Editing a minibinder against a Synechococcus secreted protein

The target is a putative conserved secreted protein from an unclassified Synechococcus.

Target sequence: MKLFNFLSASAVVGAALFTSSSVEARPHLYTGVFGYSGNLEECIGGAKTLLKTNGFNKSLEVDKKERMAYVTAYHENEYMVVEIGCDQKLGVTYLAVSGLDNDTTYKIYSKLYGSEW

Starting binder: GPEEELKLAVRAVGAVFELLSEEVDEEDEKKKKKKKKKKKKKKGLSFEGHYEVPEDPEEVIKKLYEPISEFLEEFLKELQ

Computed backbone of the complex, before any changes:
């Protein structure tokens, strides 16, 4: 039994090709960029609240520089990371969401995209 | 691990903005006055992108740089 199992695995040594099929879908990244009229602190505070409200509580980090800031967190239940960036110099904010499962990642991205912060 | 790869992908977006923010003329920022408003995010001119994340995070930066740069050029033009 085991010998034939090994033979089957060997017979599909195109298994290297099967390991190509084990190239699970590459992670997905969705990005959105918007003009933003609030100041840096408003952007940071709004982003933190939005992320926490949407399940991005894990390892939440704020990296603040002179005119820019990044609020980054992992989702508590999904393999997904979000970052909201604030660029006071340019007057923009961005949303970046990366995740393993495209449907879930897009659904969350779409919800955050339509939200305010 | 996959968690780190996911984080590096979003950080690559931030790296693009750091690069592009340094390129913008300092004199152009002076007009960003706070206004009393109910919504701070402006939906009129916006950019969206979707990408499969390559294994090399620098490729994410390469894929994003030009489209975001073009968006920022148009965005900053509209502010003036």
């Amino acid at each position: 039994m085991k010998l034939f199992n090994f033979l089957s695995a060997s017979a599909v040594v195109g298994a290297a090709l099967f390991t190509s099929s084990s190239v699970e879908a590459r992670p997905h990244l969705y990005t959105g960029v918007f003009g933003y009229s609030g100041n840096l602190e408003e952007c940071i505070g709004g982003a933190k609240t939005l992320l926490k409200t949407n399940g991005f509580n894990k390892s939440l980090e704020v990296d603040k520089k002179e005119r820019m800031a990044y609020v980054t967190a992992y989702h508590e239940n999904e393999y997904m990371v979000v970052e909201i960036g604030c660029d006071q110099k340019l007057g923009v904010t961005y949303l970046a969401v990366s995740g393993l499962d495209n449907d879930t990642t897009y659904k969350i991205y779409s919800k955050l995209y339509g939200s305010e912060w | 691990g996959p968690e780190e790869e996911l984080k590096l992908a979003v950080r690559a977006v931030g790296a693009v903005f750091e690069l592009l923010s340094e390129e913008v003329d300092e004199e152009d920022e002076k007009k960003k006055k706070k206004k009393k408003k109910k919504k701070k995010k402006k939906k009129g001119l916006s950019f969206e992108g979707h990408y499969e994340v390559p294994e090399d995070p620098e490729e994410v930066i390469k894929k994003l740089y030009e489209p975001i740069s073009e968006f920022l050029e148009e965005f900053l033009k509209e502010l003036q």

Every structure and outcome here comes from computation rather than measurement, and real binding may differ.

1. Does histidine in place of the binder's Lys36 make the association less stable? No, predicted stability is about the same. This lysine, in the second helix, has no lasting contact with the target, and histidine only grazes the target's Ser37. The starting design remains the incumbent.

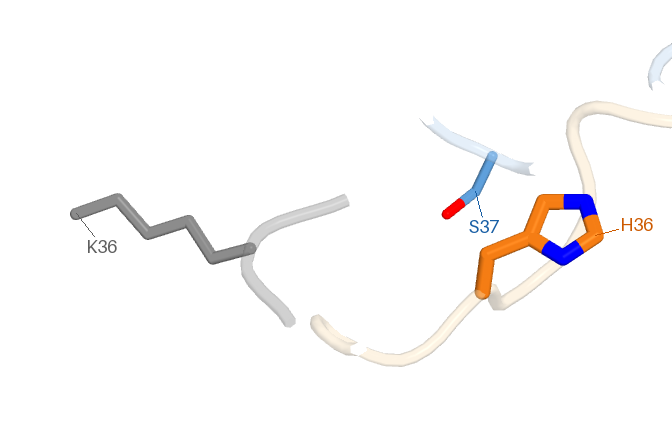
Histidine in place of Lys36 near the target's Ser37, with the old side chain gray, the new one orange and target residues blue, as in all the close-ups. Here and below, any dashes link polar atoms that lie close in one sampled model; some don't hold up in repeat predictions, and the text doesn't count them.

2. What happens to recognition with isoleucine in place of Pro2, alanine in place of Val10, leucine in place of Phe17 and phenylalanine in place of Lys35? Predicted recognition improves. In the first helix, Ile2 adds the target's Tyr79 to proline's contact with Leu100, Ala10 only brushes the strands that valine rested on, and Leu17 keeps phenylalanine's partners, Val33, Val92 and Tyr94. In the second helix, Phe35 meets the target's Ser37, where lysine made no stable contact. This mutant cannot apportion credit, but all four edits enter the new incumbent.

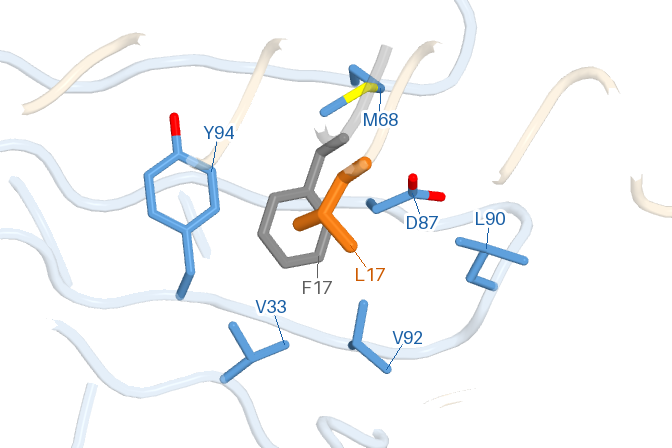
Leucine in place of Phe17 among the target's Val33, Val92 and Tyr94.

3. Would we miss a better binder by dropping asparagine in place of Ala9, tryptophan in place of Lys40, and tyrosine in place of both Lys42 and Glu55? No, predicted binding declines, so we drop them. Asn9 gains a hydrogen bond to the target's Ser98, and Tyr55 leans on its Arg26. But the binder's loop shifts: Trp40 takes over Lys42's backbone bond to the target's Gly35, Lys38 takes over Lys40's bond to Ser37, and Tyr42 comes away. That slippage may outweigh the gains.

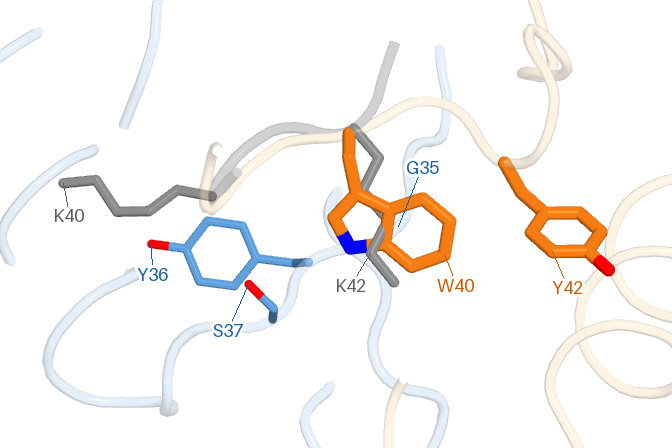
Tryptophan in place of Lys40 and tyrosine in place of Lys42 beside the target's Gly35, Tyr36 and Ser37.

4. With alanine in place of Ser21, is binding tightened or loosened? Seemingly neither, in the prediction. This first-helix position loses a backbone hydrogen bond to the target's Lys89 but still lies against Leu90, suggesting that the bond is dispensable. We keep the incumbent.

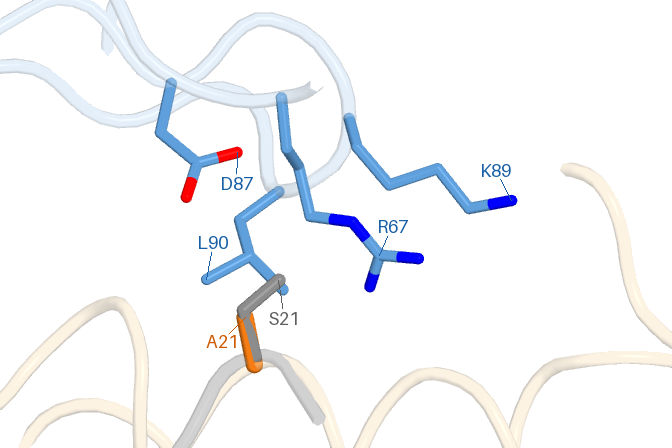
Alanine in place of Ser21 near the target's Lys89 and Leu90.

5. Suppose we can afford only mutants that improve binding: does asparagine in place of Lys43 qualify? It doesn't; predicted binding is flat. This loop residue trades glancing contact with the target's Gly114 and Glu116 for an equally faint touch on Gly35.

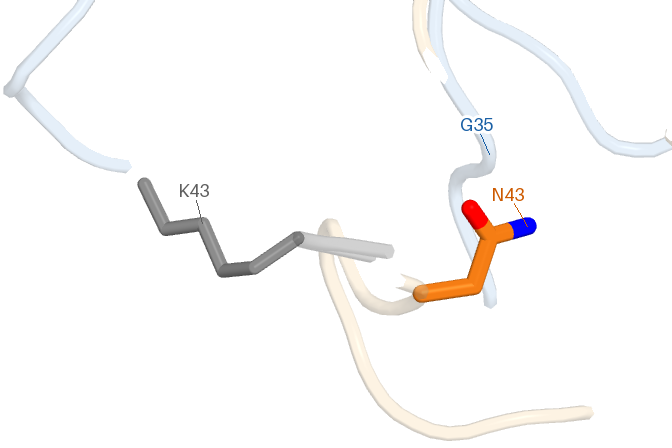
Asparagine in place of Lys43 near the target's Gly35.

6. How does affinity change with valine in place of Ala10, isoleucine in place of Glu18, arginine in place of Lys39 and tryptophan in place of Phe47? It is predicted to stay about level. Val10 fills more space against the target's Val81, Glu83 and Ala96, while Ile18 gives up a hydrogen bond to Tyr70 and rests on Arg67. Arg39 retains the backbone bond to the target's Ser37, and Trp47 retains the strand pairing with Val33 while also reaching Thr31. Gains and losses may cancel, and the incumbent stays.

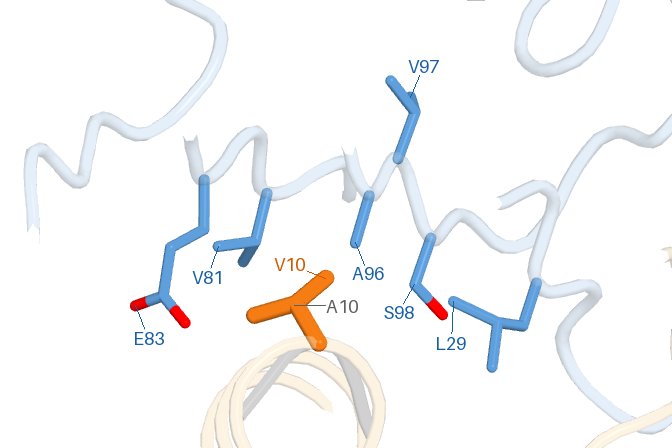
Valine in place of Ala10 against the target's Val81, Glu83 and Ala96.

7. Is the association less stable with aspartate in place of Glu5, glutamate in place of Lys41, alanine in place of Leu64 and tyrosine in place of Phe75? Yes, it is predicted to be less stable, so none is kept. The shorter Asp5 loses the salt bridge to the target's Arg26. Glu41 loses lysine's contacts with the target's Phe34 and Trp117 and its bonds to the backbone of Tyr113 and Ser115. In the third helix, Ala64 no longer grazes the target's Thr31, though Tyr75 gains a bond to the backbone of Gly91. No single edit can be blamed.

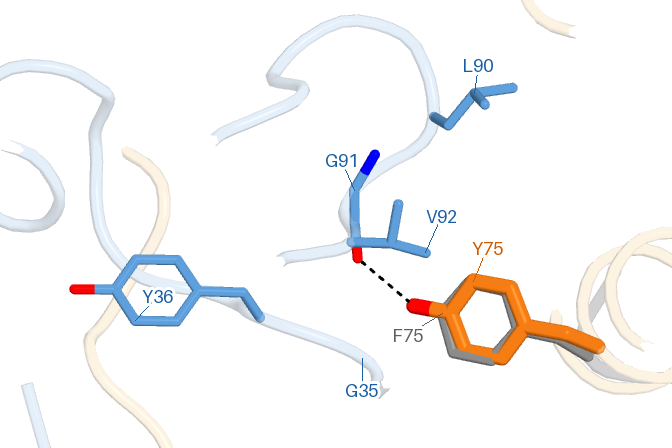
Tyrosine in place of Phe75 beside the target's Gly35, Gly91 and Val92.

8. Can you work out the effect on recognition of isoleucine in place of Ser21, arginine in place of Lys40, glutamine in place of Glu48 and proline in place of Gly49? Predicted recognition suffers badly, and the incumbent stands. Ile21 swaps its bond to the target's Lys89 for contact with Arg67 and Asp87, Arg40 loses the backbone bond to Ser37, and Gln48 holds Tyr113 but releases Tyr109. Proline has no amide hydrogen to donate, which makes it the likeliest culprit in the binder's strand: pairing with the target's Thr31 disappears, as does Phe47's pairing with Val33.

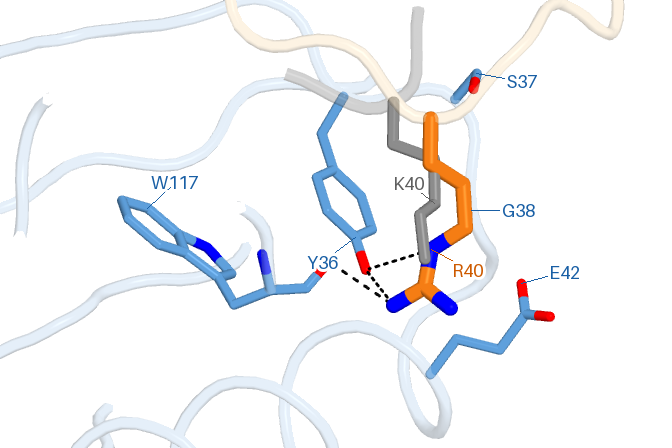
Arginine in place of Lys40 near the target's Tyr36, Ser37 and Trp117.

9. If we pass over phenylalanine in place of Val24, valine in place of Ser46, and leucine in place of both Lys41 and Phe71, do we miss a better binder? No, this mutant is expected to bind about the same. Phe24 stays on the target's Leu90, and Leu41 moves from Phe34 and Trp117 to Tyr36 and Ser37. Val46 exchanges a bond to the target's Tyr113 for backbone pairing with Val33, while Leu71 loses touch with Val33 and Phe34. The new backbone bonds may offset the losses.

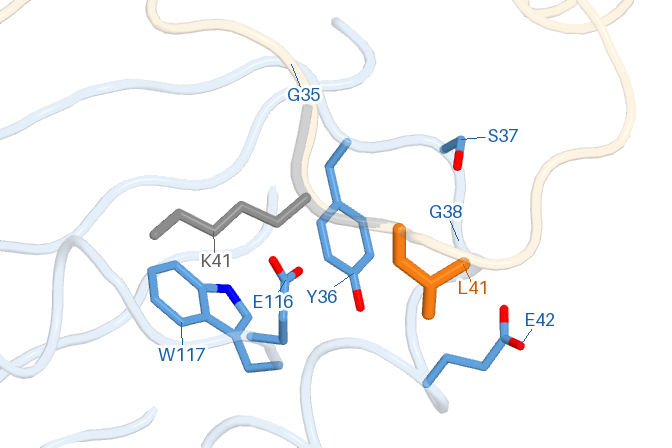
Leucine in place of Lys41 near the target's Tyr36, Ser37 and Glu42.

10. Is binding tightened or loosened by lysine in place of Glu18, histidine in place of Lys38, leucine in place of Lys42 and arginine in place of Gly49? Neither, by the look of the prediction, so the incumbent stays. Lys18 still touches the target's Met68 but loses the bond to Tyr70. His38, Leu42 and Arg49 preserve backbone bonds to the target's Ser37, Gly35 and Thr31, respectively. Such bonds can survive a change of side chain, which may explain the tolerance.

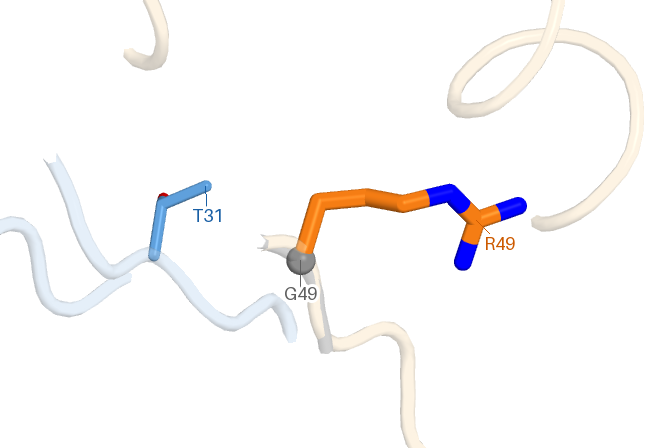
Arginine in place of Gly49 opposite the target's Thr31.

11. Does phenylalanine in place of Gly49 earn a share of a budget reserved for improvements? It doesn't; predicted binding falls sharply. Pairing with the target's Thr31 survives, and although the neighbouring Glu48 loses its bond to Tyr109, the contacts hardly explain so large a fall. Since arginine was tolerated in another mutant, a rigid ring may fit worse here than a flexible chain.

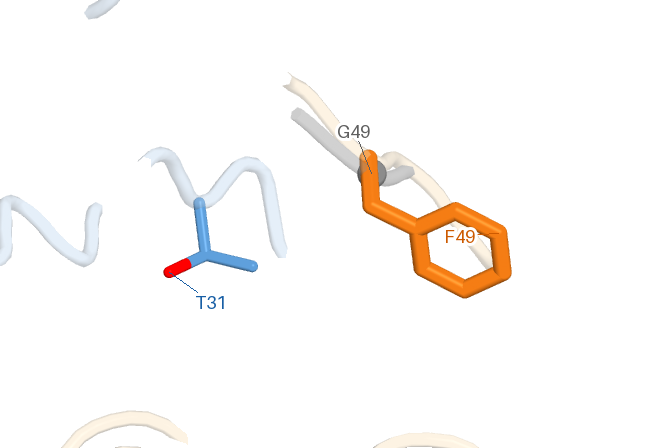
Phenylalanine in place of Gly49 opposite the target's Thr31.

12. How does phenylalanine in place of Leu17 change affinity? It probably lowers it, according to the prediction, so leucine stays. Both side chains sit on the target's Val33, Val92 and Tyr94, and the contacts alone don't explain the difference; leucine may simply fit this hydrophobic patch better. This isolated reversal suggests that Leu17 contributed to the second mutant's gain.

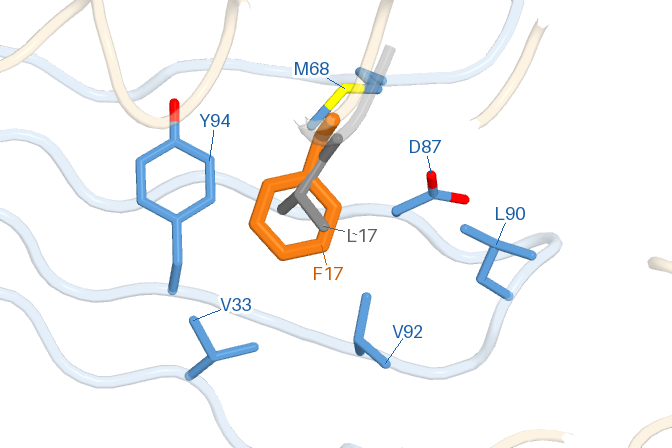
Phenylalanine in place of Leu17 among the target's Val33, Val92 and Tyr94.

13. Does alanine in place of Lys41 destabilise the association? No, computed stability is about the same, and we keep the incumbent. Alanine touches the target's Tyr36 and gives up lysine's contacts with Phe34, Tyr113, Ser115 and Trp117. Those contacts look expendable, so their loss alone is unlikely to explain the seventh mutant's decline.

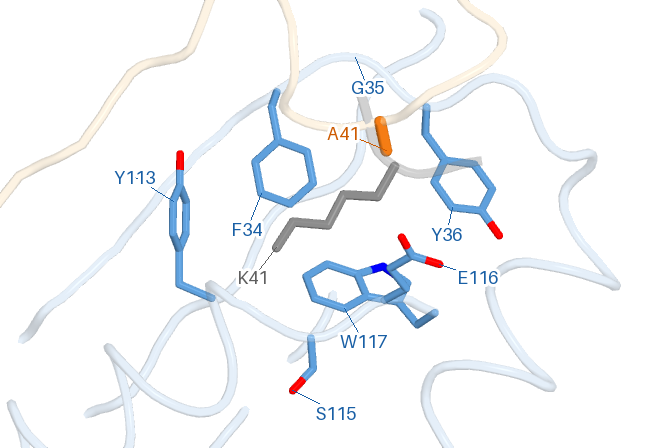
Alanine in place of Lys41 near the target's Phe34, Tyr36 and Trp117.

14. What would you expect leucine in place of Glu4 to do to recognition? Predicted recognition looks essentially the same. Either side chain at this first-helix position only skims the target's Tyr74, presumably leaving leucine little surface to bury. The edit is not adopted.

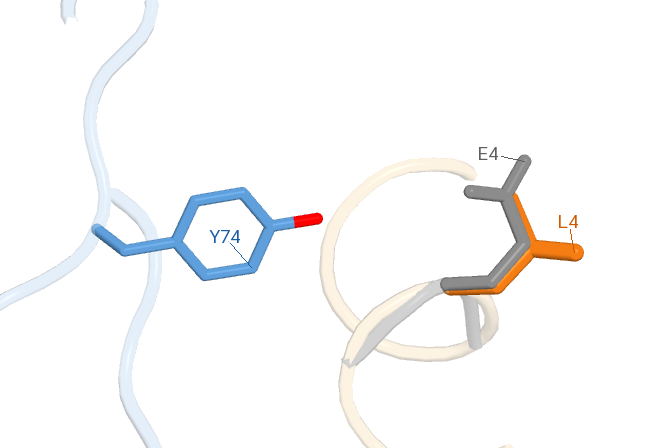
Leucine in place of Glu4 near the target's Tyr74.

15. Would leaving out threonine in place of Leu64 cost us a better binder? No, leave it out; predicted binding declines. Only a faint contact with the target's Thr31 is lost, which explains little. Alanine here also belonged to a poorer mutant, so leucine may support the binder's own fold from within the third helix.

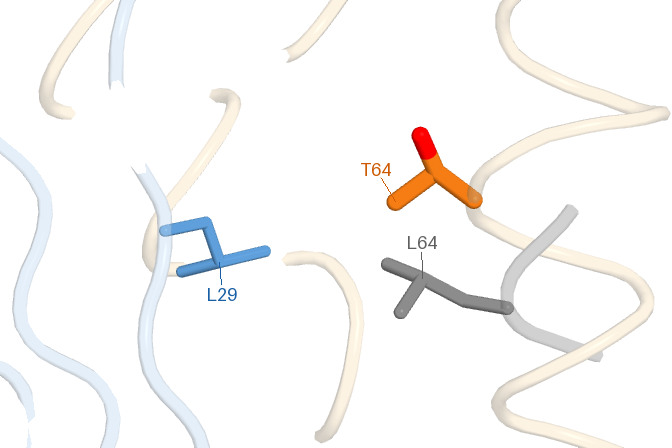
Threonine in place of Leu64 near the target's Leu29.

16. With valine in place of Lys32, is binding tightened or loosened? Tightened, by the look of the prediction. Lysine, in the second helix, hydrogen-bonds to the backbone of the target's Lys89, whereas valine nestles against Leu90. The binder's Leu17 now reaches Leu90 too, and its Phe35 meets the target's Gly35. Enclosing that leucine in hydrophobic groups plausibly repays the lost bond, and this mutant becomes the incumbent.

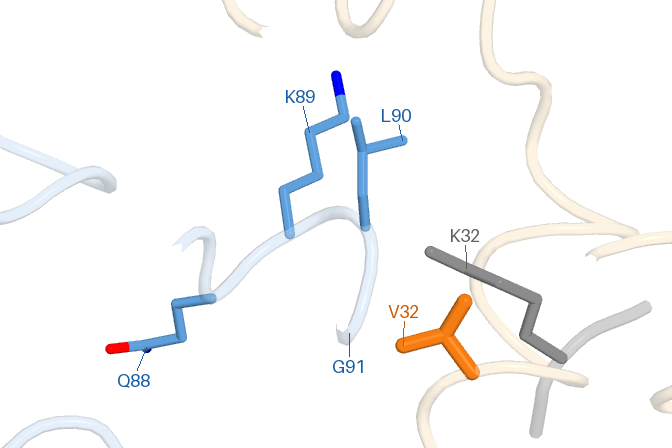
Valine in place of Lys32 beside the target's Lys89 and Leu90.

That mutant is the best overall. It carries Ile2, Ala10, Leu17, Val32 and Phe35, and is predicted to bind far better than the starting design, with a confidently modelled interface.

Final binder: GIEEELKLAARAVGAVLELLSEEVDEEDEKKVKKFKKKKKKKKGLSFEGHYEVPEDPEEVIKKLYEPISEFLEEFLKELQ

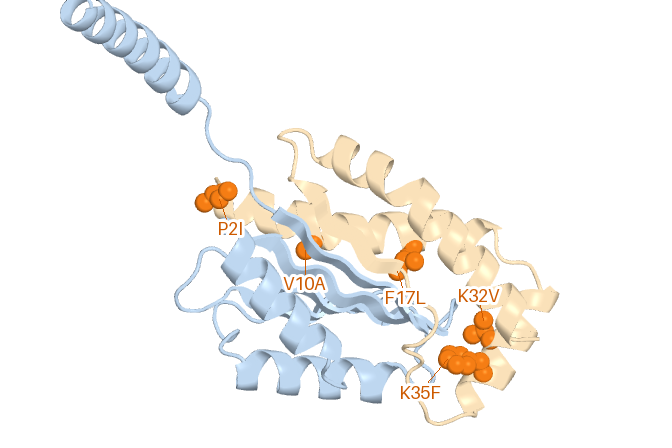
The final complex, with the target pale blue, the binder pale orange and side chains that differ from the start as orange spheres.

So what does this target want? The predictions favor a binder strand, positions 47 to 51, whose backbone pairs with the target's Val33, Thr31 and Leu29. They favor hydrophobic side chains alongside it: leucine at binder position 17 on the target's Val33, Val92 and Tyr94, and valine at 32 against Leu90. The best model also lays the binder's Leu6 on the target's Val81 and Phe75 on Val92, and pairs binder Glu5, Lys7 and Arg11 with target Arg26, Glu61 and Glu83, though these were never tested singly.

Binder positions 4, 21, 36, 41 and 43 each tolerate a single edit without predicted gain. The predictions argue against phenylalanine at 17 or 49, probably against proline at 49, and against shrinking Leu64, however little of the target it touches.